# Designing a minibinder against a bacterial CHRD domain

The target is a bacterial CHRD domain-containing protein, and the sequence shown may be just one domain of it.

Target sequence: MSIKSVLLAAAIAATATVPATAQYGGRMLSADLRGNAEVPGPGKLDASGSATVRINPGQNRLCYTLSSMRIPRATIAHIHSGRAGVAGPPVVTLRAPSNGRIAECVPVARTLARAMLTNPRAFYVNIHSEAFPTGAVRGQLRR

The binder is a helical miniprotein of 64 residues.

Starting design: SPERERLRRAARELIERIIRRGEEAGTPLSPEAVAGFYAFALDEGPDPERALERLLEFLEQVDA

In silico complex, binder last:
Amino acid sequence: MSIKSVLLAAAIAATATVPATAQYGGRMLSADLRGNAEVPGPGKLDASGSATVRINPGQNRLCYTLSSMRIPRATIAHIHSGRAGVAGPPVVTLRAPSNGRIAECVPVARTLARAMLTNPRAFYVNIHSEAFPTGAVRGQLRR
Amino acid sequence: SPERERLRRAARELIERIIRRGEEAGTPLSPEAVAGFYAFALDEGPDPERALERLLEFLEQVDA
């Protein structure tokens, strides 16, 4: 086994470790993203993703990690207001995971932060792409 | 139709209220988010009555 193989494994492990934003205070929500959850749909049926969303209402801050598989040319992501099975308005703009993963913090109004923490299933995360402008994958927020 | 136009005006008024709430909270909506609300309510939504219901539900979530 070459030394280069060991170095590649270490680099992958470093990129897969906890992002700095996920360890910072607040309450955590997550979502499993699937193409068959999109409305109008379906999205991309062989694609998947996940979201971790950490919300600190006292600091007006939302920090997120998005990961994706098989979503080429992802353009933008959102948190939307909407229960499962309905399409609703975007309420937080997120950056698309152009290389399969993104982590970032954005400001969030305290009332929206509390609404998401109080009733997370009333909100969903999705990722858009050039081929799926209304959304490639979607999942409801949950504790 | 006159009913459709009335519902569209109501949706615009709700979106303007949502925008003002973001400004008052110190976290204004980005231009992309504003465009998303208008596209949802007026251009891409399935019908104006359902769009109003979703906007009202959102306001209820954030007005608590």

The site spans a loop running through the target's V86, G88 and P89, strand residues S81, V91 and F123, and a stretch from V108 to L112. The binder initially meets it with T27 in a loop, F37 and F40 on helix 2, and R54, E57, F58, Q61 and V62 on helix 3.

Every structure and outcome here reflects a computer model's view of the interface, and none is a laboratory measurement. Each trial makes one change to the best design so far and is compared with that design.

## 1. Q61L

What happens when Q61, on the binder's helix 3, becomes leucine? The calculation strongly favors it, and the change is kept. Glutamine lies against the target's F123, while leucine also reaches N119 and A122. Elsewhere, the binder's L55 gains contact with the target's P89. A largely nonpolar patch probably accepts leucine more readily than an amide, which is costly to strip of water.

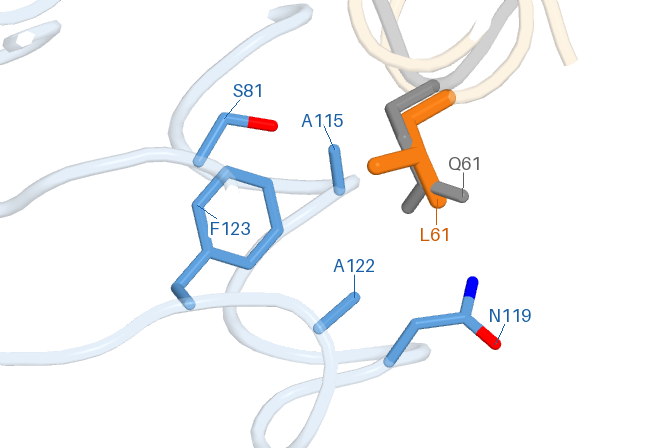
Q61L beside the target's A115, N119, A122 and F123, with the old side chain gray, the new one orange and target residues blue. Here and below, any dashes link polar atoms that lie close in one sampled model; the description keeps to bonds found in a majority of the models.

## 2. F40L

How does leucine fare in place of F40 on helix 2? It scores far below the best design so far. Phenylalanine covers the target's A87, G88 and P89, but with leucine the model cannot place the binder reliably. A broad, flat ring may suit this loop, where small residues leave the backbone exposed, better than a branched chain does.

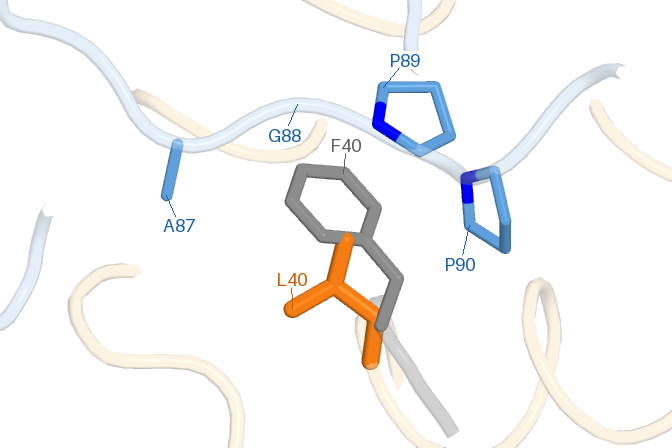
F40L laid onto the earlier design's pose, near the target's A87, G88, P89 and P90.

## 3. F37G

What follows from changing F37, a turn earlier on that helix, to glycine? Predicted affinity is much lower. The ring rests on the target's P89 and V91, and without it no dependable pose emerges. Glycine both removes nonpolar surface and tends to loosen helices, so either effect could contribute.

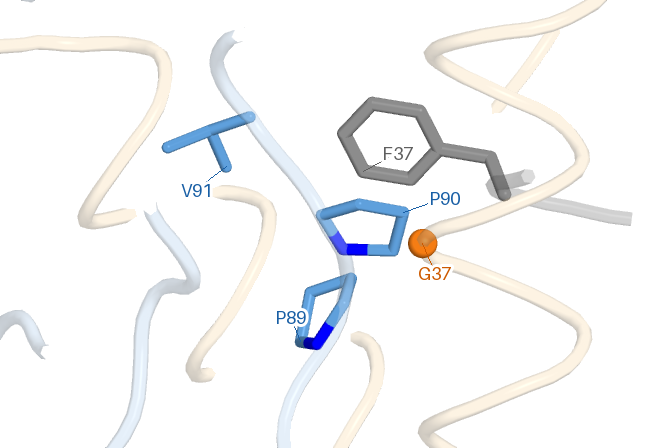
F37G laid onto the earlier design's pose, near the target's P89, P90 and V91.

## 4. F37Y

And if F37 becomes tyrosine? This variant ranks far worse, and its placement is again uncertain. Tyrosine keeps the ring and adds only a hydroxyl, which may lack room or a polar partner near the target's P89 and V91. Taken with glycine, this suggests a close fit that depends on both size and nonpolar character.

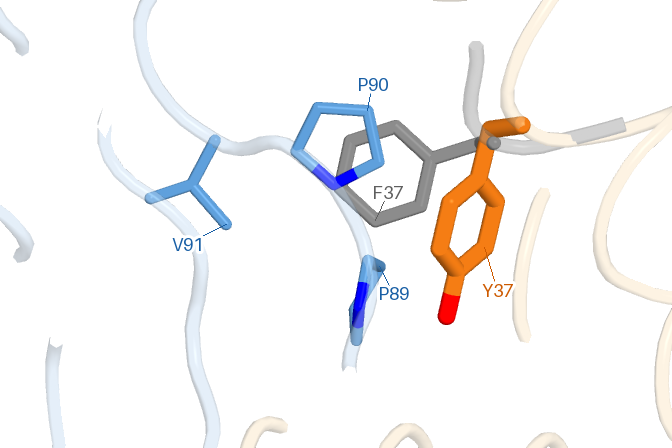
F37Y laid onto the earlier design's pose, beside the target's P89, P90 and V91.

## 5. L55A

What does shortening L55 to alanine do on helix 3? The calculation strongly disfavors it. Leucine touches the target's P89, whereas the alanine variant has no trustworthy pose. Losing that contact may matter, but leucine could also be supporting the binder's own helices, and this trial cannot separate those roles.

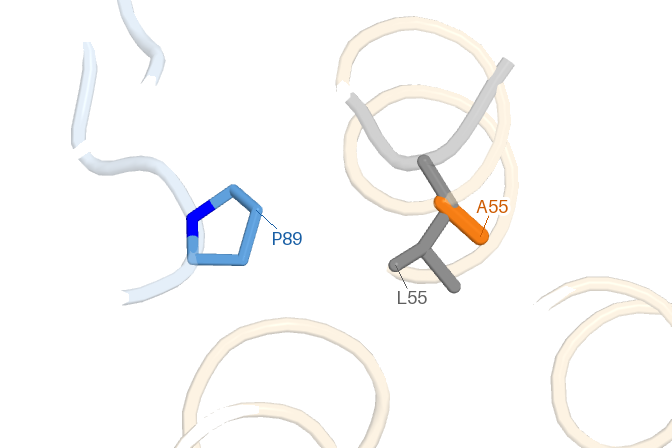
L55A laid onto the earlier design's pose, with the target's P89.

## 6. F40V

How does valine compare with the binder's F40? It underperforms badly in silico, leaving the model unsure where the binder sits. Valine is even shorter than leucine and less comfortable in a helix. Being nonpolar appears insufficient to replace the ring over the target's A87, G88 and P89.

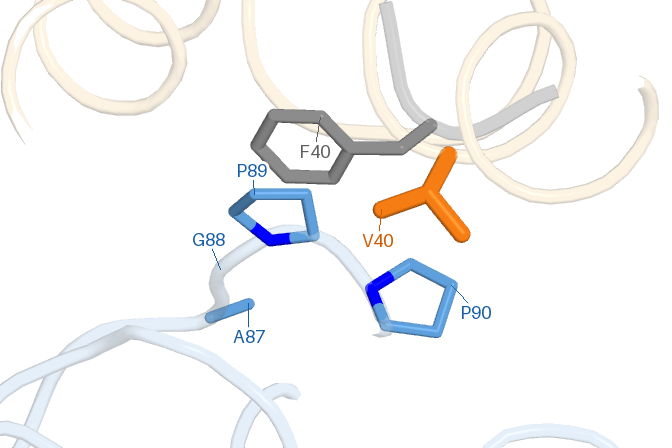
F40V laid onto the earlier design's pose, near the target's A87, G88, P89 and P90.

## 7. A33V

What about valine in place of A33, early in helix 2? It scores above the best design so far and is carried forward. Alanine only grazes the target's T93, while valine settles against V91 and V92, plausibly filling space beside this nonpolar strand. The binder's L55 loses its contact with P89, which hints that the cost of L55A involves more than that contact.

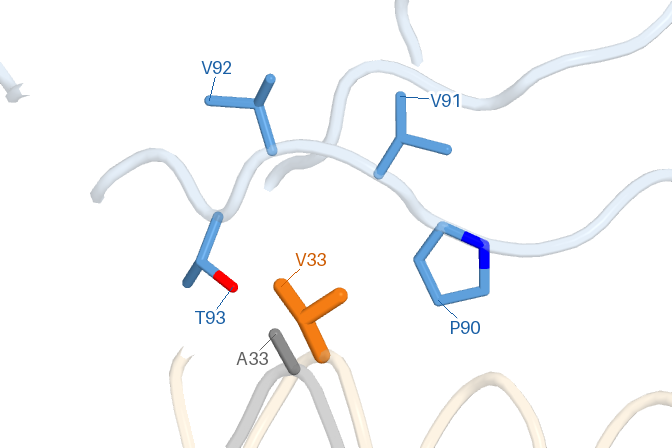
A33V beside the target's P90, V91, V92 and T93.

## 8. R50G

What is the effect of replacing R50 on helix 3 with glycine? The ranking is essentially unchanged, so arginine stays. Neither residue makes lasting contact with the target, which probably explains why so drastic a chemical change registers so little.

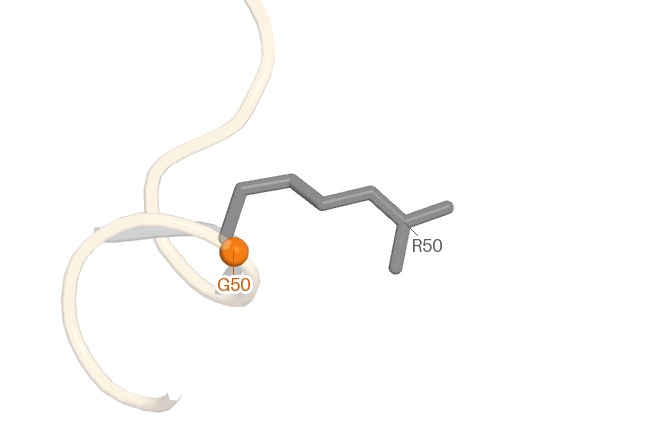
R50G, with no target residue close enough to be drawn.

## 9. R54K

How does the design respond when R54, a turn further along, becomes lysine? Predicted affinity falls sharply. Arginine brushes the target's V86, A87 and P89, while lysine lies more firmly against V86. Both carry a positive charge, and this modest shift in contacts does not explain so large a drop.

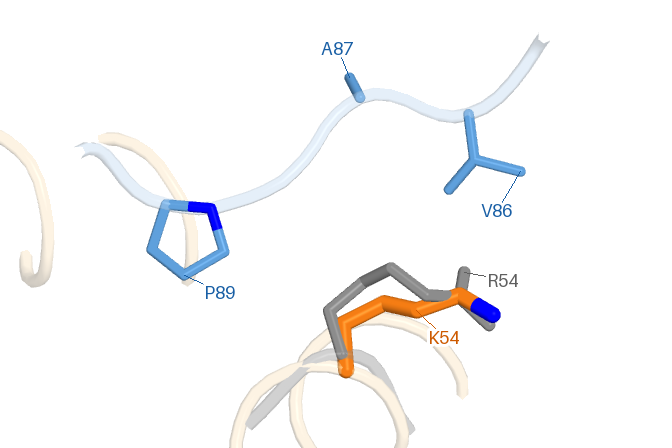
R54K near the target's V86, A87 and P89.

## 10. F40H

What does histidine do at the binder's position 40? It ranks far worse than phenylalanine. Its ring still meets the target's G88 and P89 but no longer A87, and a hydrogen bond from the binder's R21 to the target's T111 disappears. With the leucine and valine results, this suggests that the loop needs a ring that is both large and nonpolar.

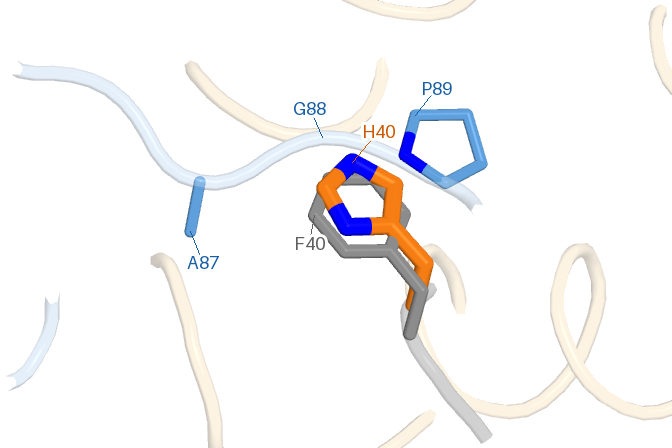
F40H against the target's A87, G88 and P89.

## 11. V62I

What comes of lengthening V62, near the end of helix 3, to isoleucine? The variant scores about level and is not kept. Valine contacts the target's L112, whereas isoleucine only skims T111, L112 and A115. The binder's T27 gains contact with the target's N60, but the R21–T111 hydrogen bond and V33's contact with V92 are lost. The rearrangement seems to bring no net benefit.

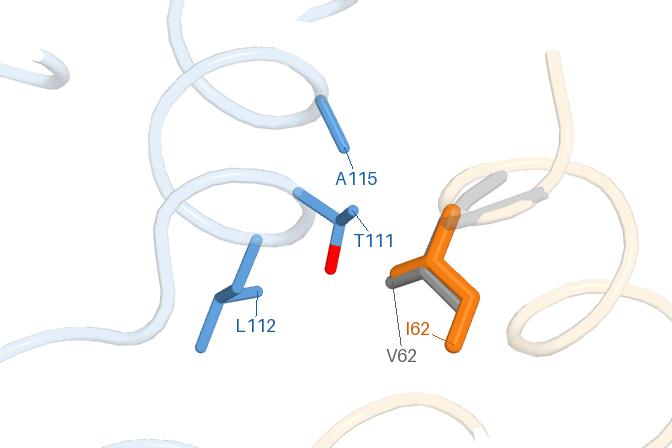
V62I near the target's T111, L112 and A115.

## 12. S30Y

How does tyrosine fare at S30, in the loop before helix 2? The calculation disfavors it. Serine lightly touches the target's T93, and tyrosine instead leans on P107. Meanwhile the binder's R21 loses its hydrogen bond to T111, V33 leaves V92, and V62 leaves L112. The bulky ring may nudge the binder out of position, though similar losses accompany V62I without a penalty.

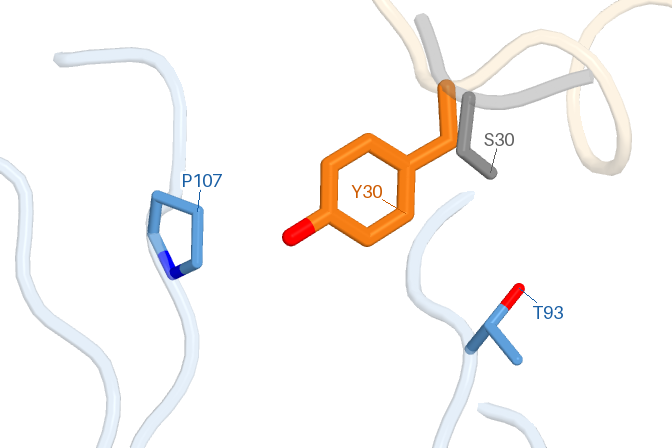
S30Y with the target's T93 and P107.

## 13. T27D

What happens when T27, in the same loop, becomes aspartate? It outperforms the best design so far in silico and is adopted. Threonine rests against the target's A109. Aspartate keeps that contact, adds R110, and forms hydrogen bonds to the backbone of R110 and T111 and to the T111 side chain. These residues begin a target helix, where free backbone NH groups typically welcome a carboxylate, so aspartate probably acts as a cap.

The binder's R54 also gains contact with G88. The improvement comes despite losing the R21–T111 hydrogen bond, V33's contact with V92 and V62's with L112.

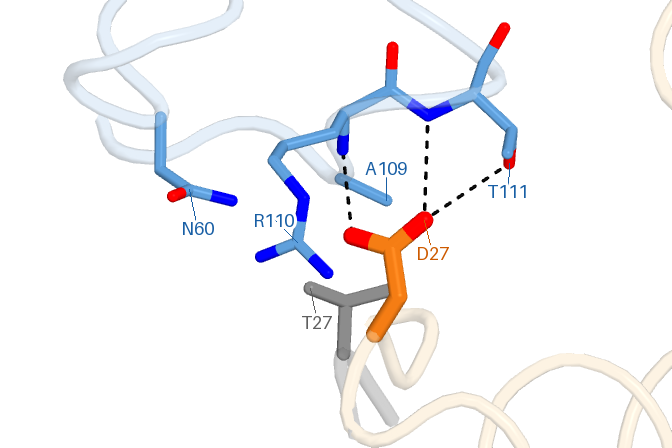
T27D, with the old binder laid onto the new pose, beside the target's N60, A109, R110 and T111.

## 14. V34I

What does isoleucine do in place of V34 on helix 2? Predicted affinity stays about the same, and valine remains. This position neighbors V33, yet neither side chain tried here steadily engages the target. Adjacent residues point in different directions on a helix, so added bulk need not reach the interface.

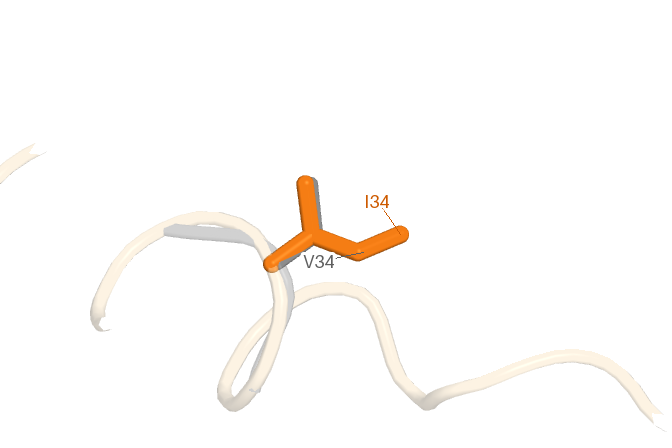
V34I, with no target residue near enough to be drawn.

## 15. A39E

What about a negative charge on helix 2, with glutamate replacing A39? The calculation has no clear preference, so the change is set aside. Neither residue holds a contact with the target, and the new charge presumably finds nothing there to attract or repel it.

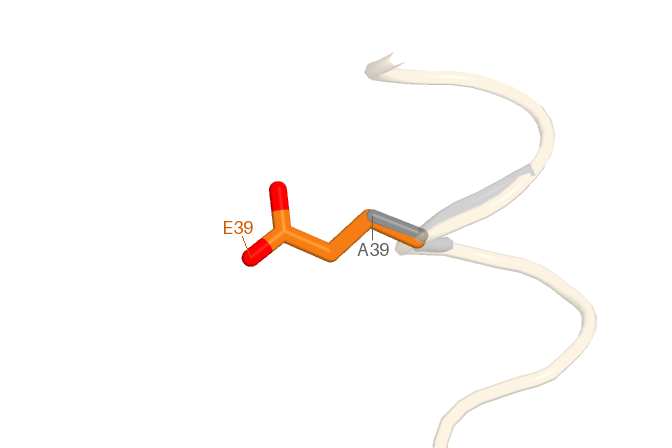
A39E, with no target residue in range to be drawn.

## 16. R54A

How does alanine compare with the binder's R54? The two rank about equally, and arginine is retained. Arginine now lies against the target's V86 and G88, while alanine just grazes A87, G88 and P89. A salt bridge appears between the binder's E57 and the target's R83, perhaps compensating. Neither length nor positive charge seems essential here, which leaves the lysine result unexplained, although that trial precedes T27D.

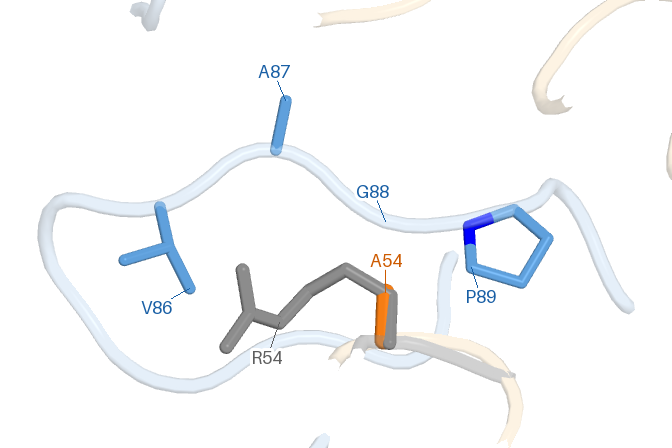
R54A near the target's V86, A87, G88 and P89.

## 17. V62I

What does V62I do with D27 now in the binder? Once more it scores about level and is not adopted. Valine now contacts the target's T111, while isoleucine again makes glancing contact with T111, L112 and A115. In both settings, the extra carbon seems to find no snug pocket.

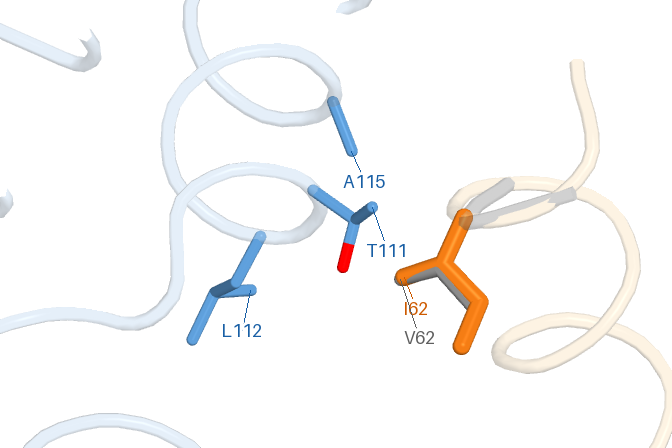
V62I beside the target's T111, L112 and A115.

## 18. L61A

What follows from trimming L61 on helix 3 to alanine? The ranking hardly moves, and leucine stays. Leucine's contacts with the target's N119, A122 and F123 vanish, and alanine makes no stable ones. Elsewhere, the binder's D27 gains a hydrogen bond to N60 while losing one to T111, L29 meets L112, E32 hydrogen bonds to T93, and R54 leaves G88.

The new contacts may offset the losses. It is also possible that much of the Q61L gain comes from removing glutamine, or that later changes make leucine less necessary.

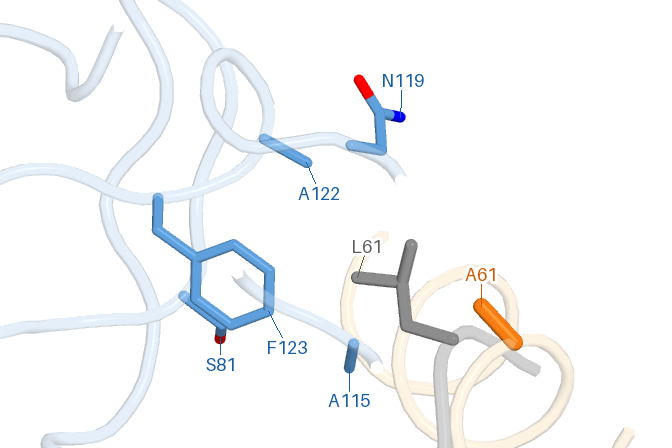
L61A with the target's S81, A115, N119, A122 and F123.

## What the target wants from a binder

The best design overall carries Q61L, A33V and T27D. It ranks far better than the start, and its interface is predicted with confidence.

Final design: SPERERLRRAARELIERIIRRGEEAGDPLSPEVVAGFYAFALDEGPDPERALERLLEFLELVDA

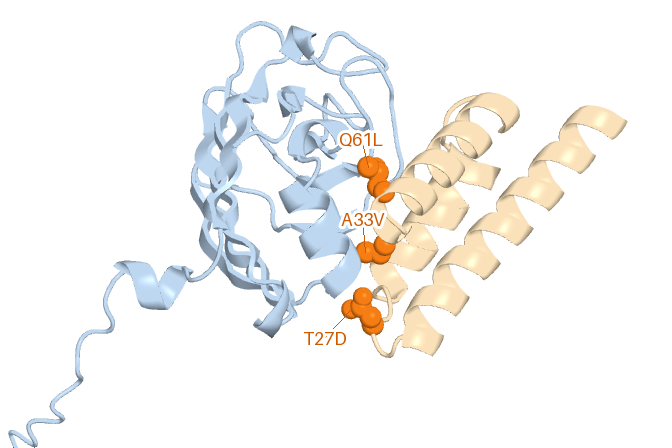
The whole final complex, with the target pale blue, the binder pale orange and side chains that differ from the start as orange spheres.

The predictions favor a nonpolar center with a polar anchor beside it. On the binder, they favor phenylalanine at 37 against the target's P89 and V91, and at 40 over A87, G88 and P89. Every replacement tried at either position is heavily penalized. The binder's F58 also meets the target's S81, V91 and L112, though its importance is untested.

Around that center, the calculation prefers valine at binder position 33 against the target's V91, and aspartate at 27 to hydrogen bond with R110 and T111. At 61, leucine facing the target's N119, A122 and F123 is much preferred to glutamine, although alanine does about as well in the final setting. Leucine at 55 is worth keeping, possibly for the binder's own fold.

The predictions also argue against tyrosine at binder position 30, lysine at 54 and alanine at 55. The changes tried at 34, 39 and 50, which lack steady target contacts, make little difference, as does extra bulk at 62.